# Stepwise changes to a nanobody against RidA

The target is the enamine deaminase RidA from Actinomycetes.

Target sequence: MRNPTPVTSPAIGPAAGPYSPAVRVGDLLFVSGQGPFRPDGSQAGPTFHDQAEAVFDNIAALAAEAGTSLAHAVRIGCYLSTLAHFAEWNEACQRRLSAPHPARTTVPVALPGFDIEVDAVLWIPPASEDAASEDAAR

Starting nanobody, numbered sequentially along the chain: QVQLQESGGGLVQAGGSLRLSCAASGSTGNKILMGWYRQAPGKQRELVAVIEDGGTKYADSVKGRFTISRDNAKNTVYLQMDSLRPEDTAVYYCNALFYGGNLEQYWGQGTQVTVSS

All structures and outcomes here are computed predictions, untested by experiment.

## p.Lys57Trp

Lys57, in the binder's CDR2, packs against Thr82 in a target loop. Following p.Lys57Trp, the binder is predicted to bind about as tightly as the reference, meaning the best design so far, here the starting nanobody. The variant has no reliable pose, so the tryptophan's contacts are unknown. The tie suggests that lysine's positive charge is dispensable. The reference keeps Lys57.

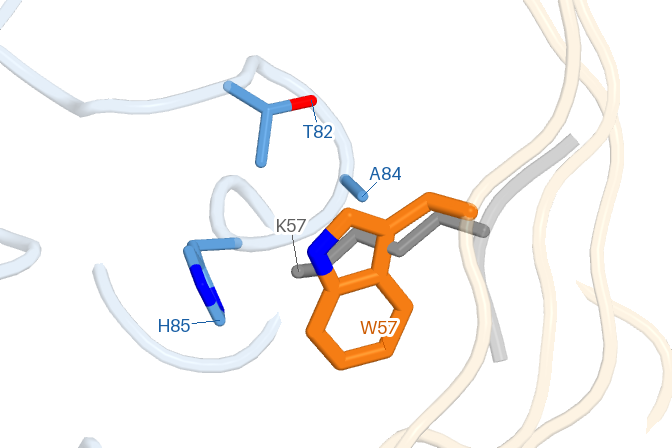
The p.Lys57Trp change near target Thr82, Ala84 and His85, with the old side chain gray, the new one orange and target residues blue, as in all close-ups. In every panel, a dashed line is a polar contact in that particular model; only those that persist from model to model count as bonds in the text.

## p.Val50Lys

The binder's Val50, also in CDR2, rests against Ala84 on a target helix. Against the reference, the p.Val50Lys variant loses on predicted affinity. Its placement on the target is uncertain. Alanine offers only a methyl group, with nothing to balance a charge, so a long, charged lysine is probably hard to accommodate beside it. Val50 stays.

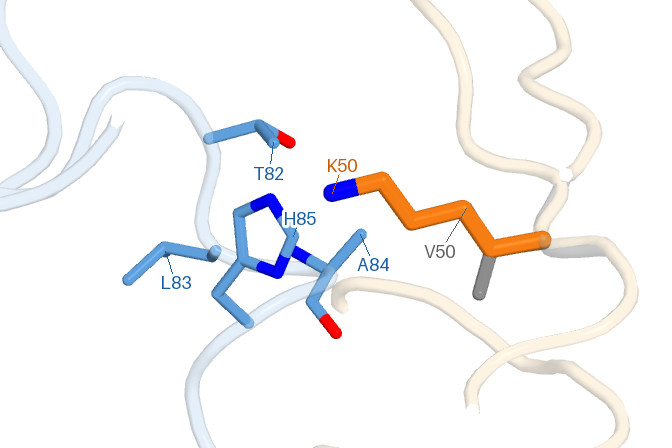
The p.Val50Lys variant laid onto the earlier design's pose, with target Thr82, Leu83, Ala84 and His85.

## p.Gln105Gly

Gln105, in the binder's CDR3, packs against target Phe86 and Ala87 and hydrogen-bonds to the backbone of Ala87. Following p.Gln105Gly, predicted binding is greatly enhanced.

Glycine makes no lasting contact with the target, but contacts appear in the binder's framework. Gln44 now packs against and hydrogen-bonds to target Arg95, and Arg45 packs against target Glu91, its salt-bridge partner in the starting design. Removing the glutamine side chain may let the nanobody settle more closely along the helical surface. A residue can make a hydrogen bond and still be worth replacing. This variant becomes the reference.

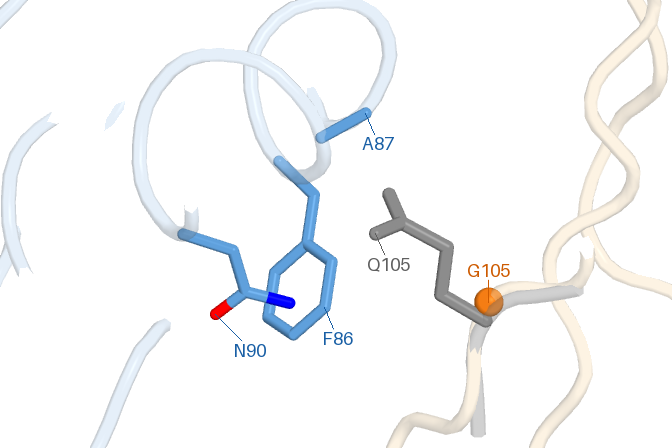
The p.Gln105Gly change beside target Phe86, Ala87 and Asn90.

## p.Leu103Val

The binder's Leu103, in CDR3, lies against target Leu83 and Phe86, which form a hydrophobic patch. Modeling suggests that, upon p.Leu103Val, the binder loses much of its affinity. No dependable pose emerges. Valine is nonpolar too, but it is a carbon shorter and may be unable to span the patch. The change is dropped.

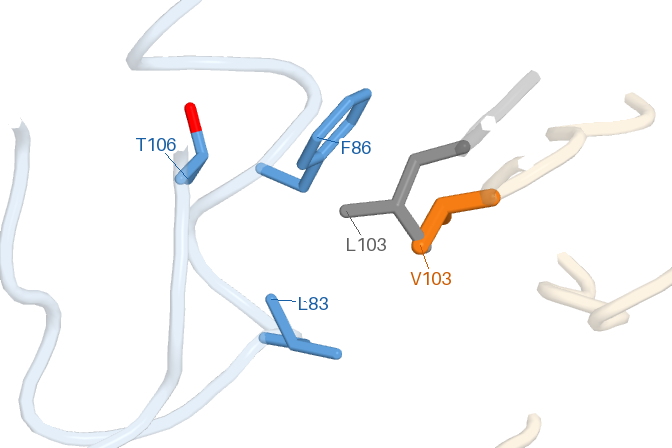
The p.Leu103Val change with target Leu83, Phe86 and Thr106.

## p.Leu97Ile

Leu97, another CDR3 residue of the binder, also packs against target Leu83 and Phe86. Against the reference, p.Leu97Ile is predicted to leave the nanobody a far poorer binder. The complex cannot be modeled with confidence. Isoleucine has the same atoms as leucine but branches closer to the backbone, so shape probably matters here as well as hydrophobicity. Leu97 is retained.

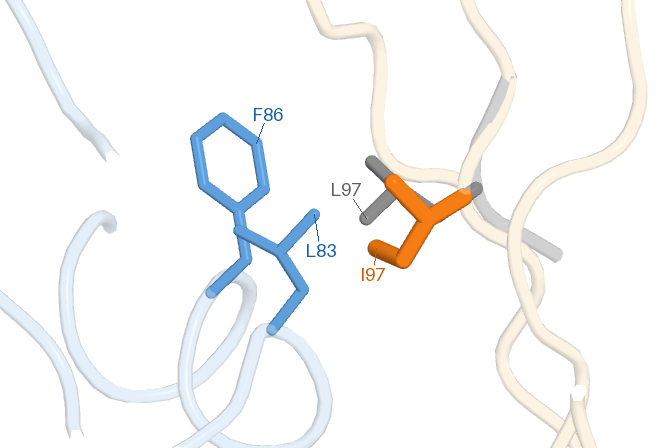
The p.Leu97Ile change facing target Leu83 and Phe86.

## p.Leu33Val

From CDR1, the binder's Leu33 packs against target Leu83. The predicted binding outcome for p.Leu33Val, compared with the reference, is a large loss. The variant finds no well-defined position on the target. Shortening the side chain plausibly opens a gap where the leucines meet, weakening the close packing that nonpolar contacts depend on. The reference keeps Leu33.

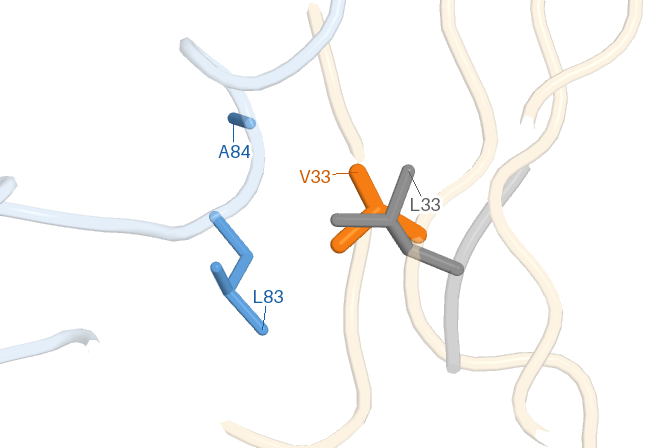
The p.Leu33Val change near target Leu83 and Ala84.

## p.Leu97Phe

This variant puts an aromatic ring in place of the binder's Leu97, which touches target Leu83 and Phe86. Following p.Leu97Phe, the binder is expected to bind much less tightly than the reference. Its pose is unresolved. Although a ring could in principle stack on Phe86, the results with isoleucine and phenylalanine together suggest a space closely fitted to leucine. The change is set aside.

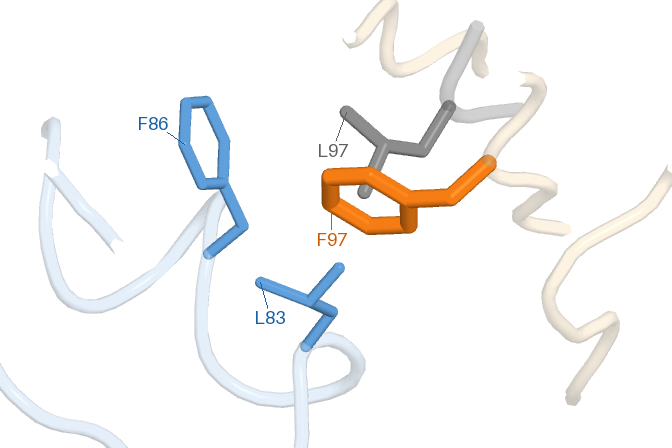
The p.Leu97Phe change opposite target Leu83 and Phe86.

## p.Lys57Thr

The binder's Lys57, which packs against target Thr82, is now replaced with a short, uncharged residue. Against the reference, the p.Lys57Thr variant wins on predicted affinity.

Thr57 packs against target Ala84 instead of Thr82. A compact side chain bearing a methyl group may suit that small nonpolar surface better than flexible lysine does. Removing the charge is unlikely to be the whole reason, since tryptophan does so too and only ties, albeit in an earlier reference. The new reference carries Gly105 and Thr57.

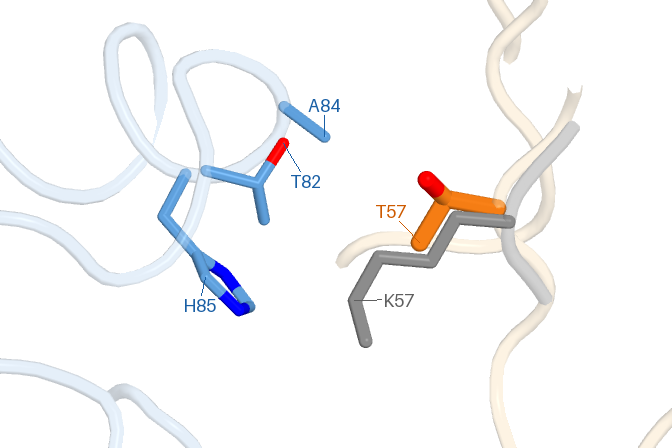
The p.Lys57Thr change with target Thr82, Ala84 and His85.

## p.Leu33Tyr

The binder's Leu33, in contact with target Leu83, gives way to a larger aromatic residue. Following p.Leu33Tyr, computed binding is sharply reduced. There is no trustworthy pose to inspect. Tyrosine's rigid ring and polar hydroxyl may fit poorly against Leu83, and with valine also disfavored, the position appears sensitive to size in both directions. Leu33 remains.

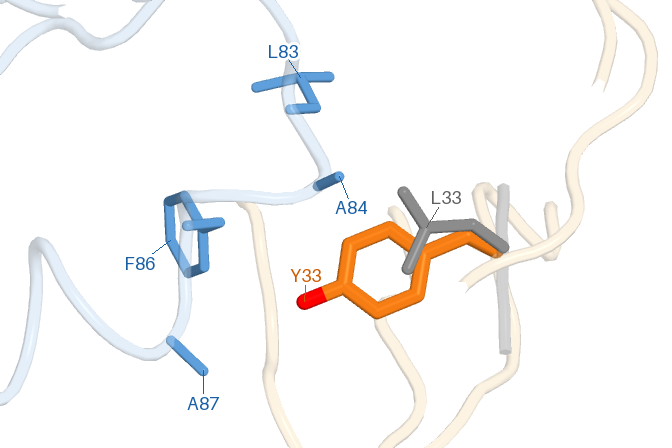
The p.Leu33Tyr change beside target Leu83, Ala84, Phe86 and Ala87.

## p.Leu103Gly

This change removes the side chain with which the binder's Leu103 covers target Leu83 and Phe86. Modeling suggests that, upon p.Leu103Gly, the binder suffers a large drop in affinity. Gly103 only grazes Phe86 and no longer contacts Leu83. The likely cost is lost hydrophobic packing, perhaps along with a floppier CDR3. What glycine achieves at position 105 does not transfer to this nearby site, and Leu103 is kept.

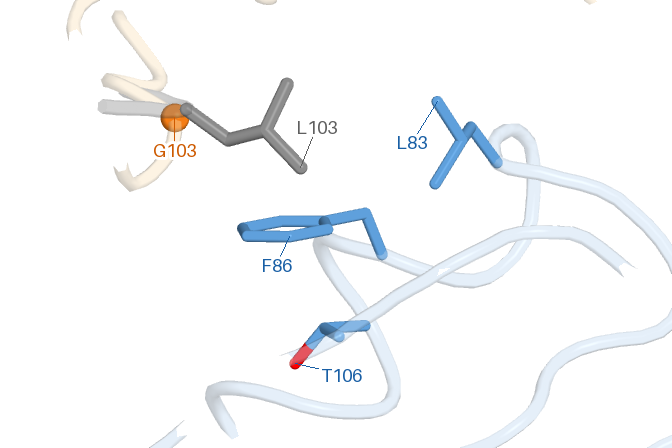
The p.Leu103Gly change near target Leu83, Phe86 and Thr106.

## p.Leu103Val in the Thr57 background

Valine again replaces the binder's Leu103 at target Leu83 and Phe86, now with Thr57 present. Against the reference, p.Leu103Val is predicted to make the nanobody a much poorer binder. This time the contacts can be read: Val103 packs against Phe86 but misses Leu83. That supports the idea that the side chain must be long enough to reach both. The reference is unchanged.

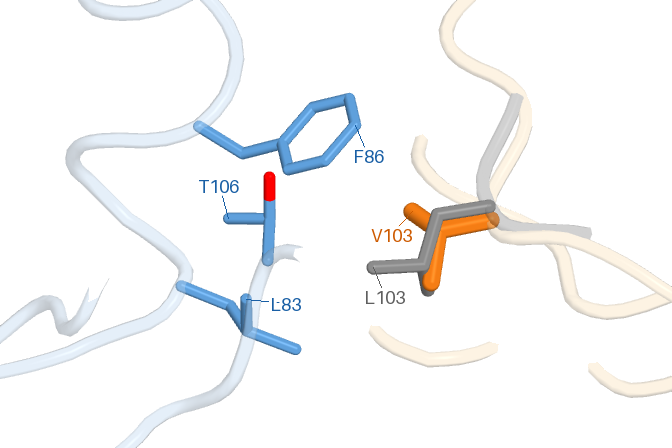
The p.Leu103Val change with target Leu83, Phe86 and Thr106.

## p.Asn95Val

The binder's Asn95, at the base of CDR3, only brushes target Ala87. The predicted binding outcome for p.Asn95Val, relative to the reference, is a heavy loss. The variant has no reliable pose, and so faint an original contact does not explain the result. Asparagine may help to shape CDR3 in a way that branched, nonpolar valine cannot. Asn95 stays.

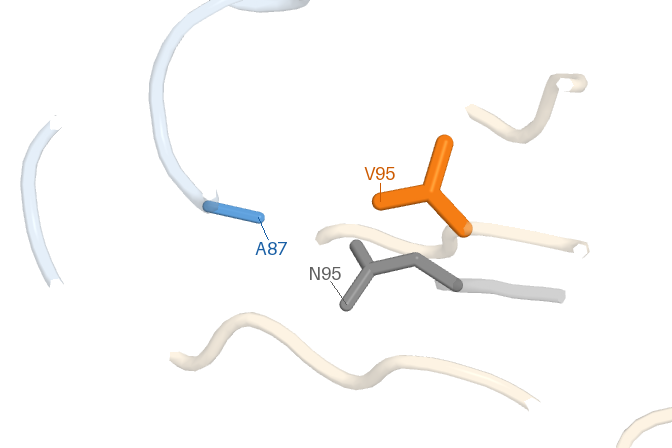
The p.Asn95Val change near target Ala87.

## p.Glu52Asn

Glu52, in the binder's CDR2, makes only marginal contact with target Thr82. Following p.Glu52Asn, the binder is predicted to bind far less tightly than the reference. Its placement is uncertain, and the contacts give no clear explanation. Glutamate can accept a hydrogen bond from a threonine hydroxyl, and the shorter, neutral asparagine may be less able to reach it. Glu52 is retained.

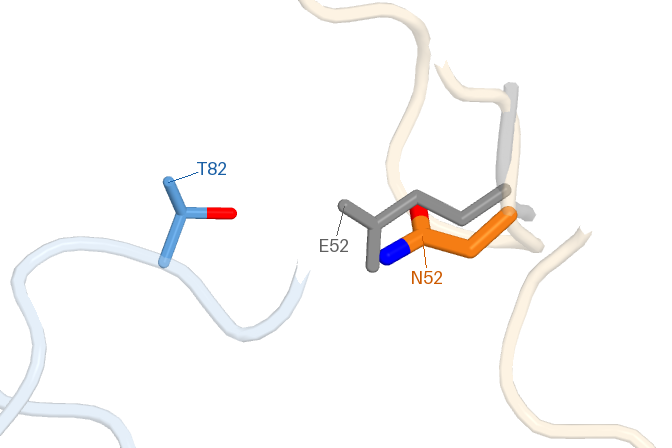
The p.Glu52Asn change beside target Thr82.

## p.Leu103Tyr

Here tyrosine replaces the binder's Leu103 against target Leu83 and Phe86. Against the reference, the p.Leu103Tyr variant roughly ties on predicted affinity. Tyr103 packs against both target residues, as leucine does. This position evidently has room for a ring, unlike position 97, and covering the patch seems to matter more than exact shape. With no clear gain, the reference keeps leucine.

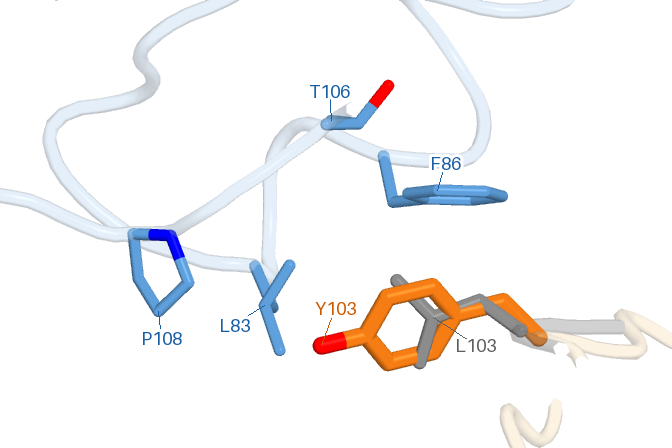
The p.Leu103Tyr change with target Leu83, Phe86, Thr106 and Pro108.

## p.Leu33Arg

This variant introduces a positive charge where the binder's Leu33 meets target Leu83. Following p.Leu33Arg, predicted binding is strongly reduced. No convincing pose is found. Burying arginine's charged end against a nonpolar residue would cost it its surrounding water with little in return, and its length may also crowd the site. The change is discarded.

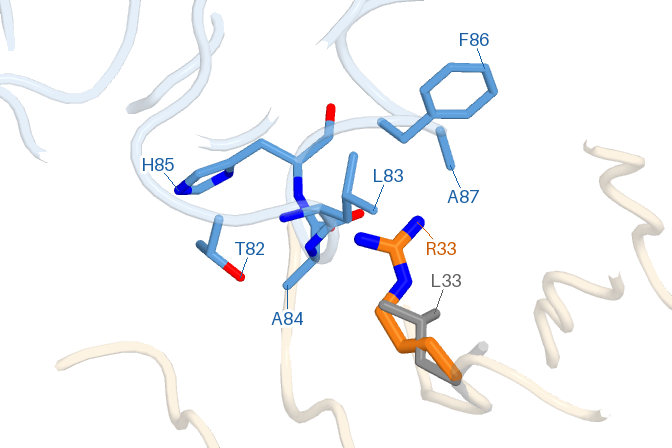
The p.Leu33Arg variant laid onto the earlier design's pose, with target residues Thr82 through Ala87.

## p.Val50Gly

The binder's Val50, which packs against target Ala84 in the reference, loses its side chain. Modeling suggests that, upon p.Val50Gly, the binder gains affinity.

Gly50 has no persistent target contact of its own. The binder's Leu33 now packs against Ala84, while Thr57 stops doing so. Removing valine probably makes room for Ala84 to nestle nearer Leu33, a reading that also fits the predicted loss with bulky lysine at position 50. This variant, carrying Gly50, Thr57 and Gly105, becomes the reference.

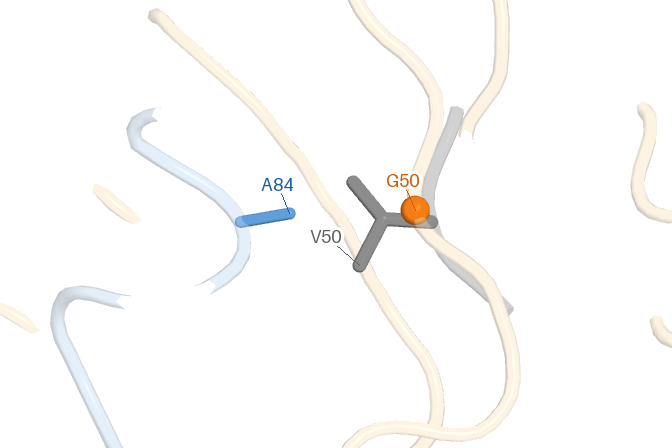
The p.Val50Gly change next to target Ala84.

## p.Leu97Phe in the Gly50 background

Phenylalanine again replaces the binder's Leu97 at target Leu83 and Phe86, now with Gly50 and Thr57 present. Against the reference, p.Leu97Phe is predicted to leave the nanobody a far weaker binder. The pose is once more unresolved. Whatever space Gly50 frees does not appear to help a ring fit at position 97. Leucine stays.

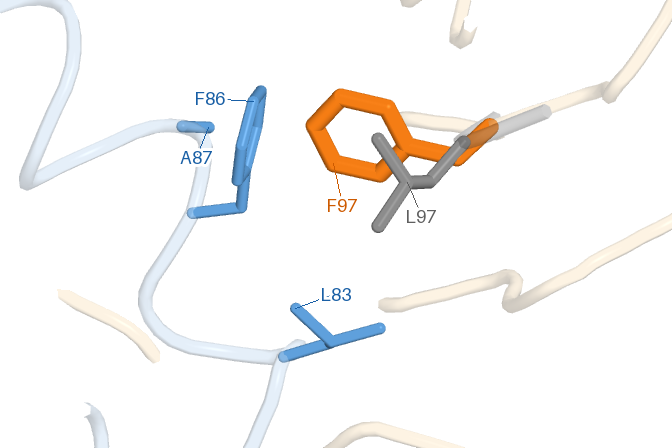
The p.Leu97Phe change with target Leu83, Phe86 and Ala87.

## p.Leu103Met

The binder's Leu103, lying across target Leu83 and Phe86, is exchanged for flexible, unbranched methionine. The predicted binding outcome for p.Leu103Met, measured against the reference, is about a wash. Met103 preserves the packing on both residues and also reaches Thr106 on a target strand. The extra contact brings no evident benefit, perhaps because ordering a more flexible side chain offsets it. Leu103 is kept.

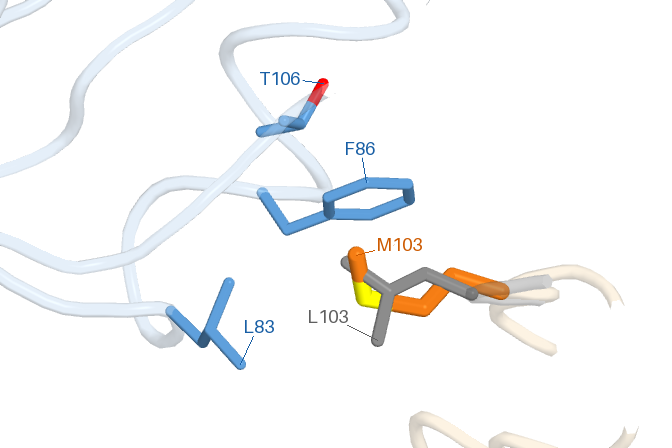
The p.Leu103Met change beside target Leu83, Phe86 and Thr106.

## The resulting design

The best design overall combines p.Val50Gly, p.Lys57Thr and p.Gln105Gly. It is predicted to bind far better than the starting nanobody, although confidence in its modeled interface is only moderate.

Final sequence: QVQLQESGGGLVQAGGSLRLSCAASGSTGNKILMGWYRQAPGKQRELVAGIEDGGTTYADSVKGRFTISRDNAKNTVYLQMDSLRPEDTAVYYCNALFYGGNLEGYWGQGTQVTVSS

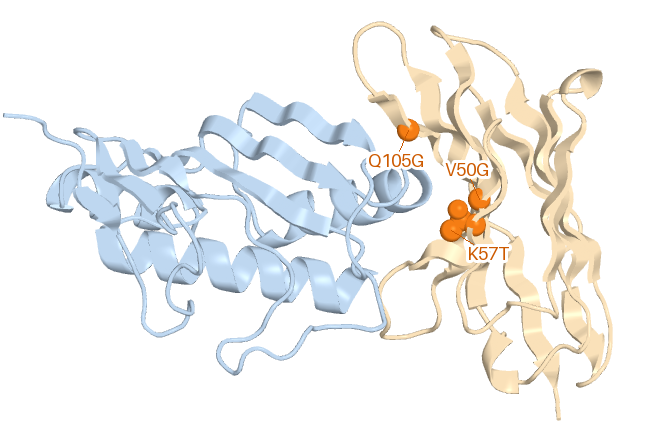
The whole final complex, with the target pale blue, the binder pale orange and the side chains that differ from the start shown as orange spheres.

## What this target wants from a binder

The predictions favor close nonpolar packing on the target's helical patch of Leu83, Ala84, Phe86 and Ala87. In the final model, binder Leu33 covers Leu83 and Ala84, while Leu97 and Leu103 each cover Leu83 and Phe86. Leucine is preferred over every alternative tried at positions 33 and 97. Position 103 is more forgiving: leucine, methionine and tyrosine all span the patch and fare similarly.

The binder's framework extends this surface. Tyr37 and Trp107 pack against target Ala87, Leu47 packs against Ala84, and Tyr37 hydrogen-bonds to the Ala84 backbone. Polar partners surround the patch. Binder Gln44 packs against target His49 and Arg95 and hydrogen-bonds to the latter, Arg45 forms a salt bridge with Glu91, and Leu47 makes a backbone hydrogen bond with Glu88. These framework residues are never varied, so their importance is inferred from contacts alone. In CDR2, Glu52 hydrogen-bonds to target Thr82 in the final model.

Beside the main contacts, the predictions favor small residues: glycine at binder positions 50 and 105, and threonine at 57. The glycines appear to help by letting other residues engage the target. The changes to avoid are a long, positively charged side chain at 33 or 50, an aromatic ring or branching next to the backbone at 33 or 97, and a short side chain at 103. The predictions also favor keeping Glu52 and Asn95, since the replacement tried at each is costly despite how lightly the original touches the target in that reference.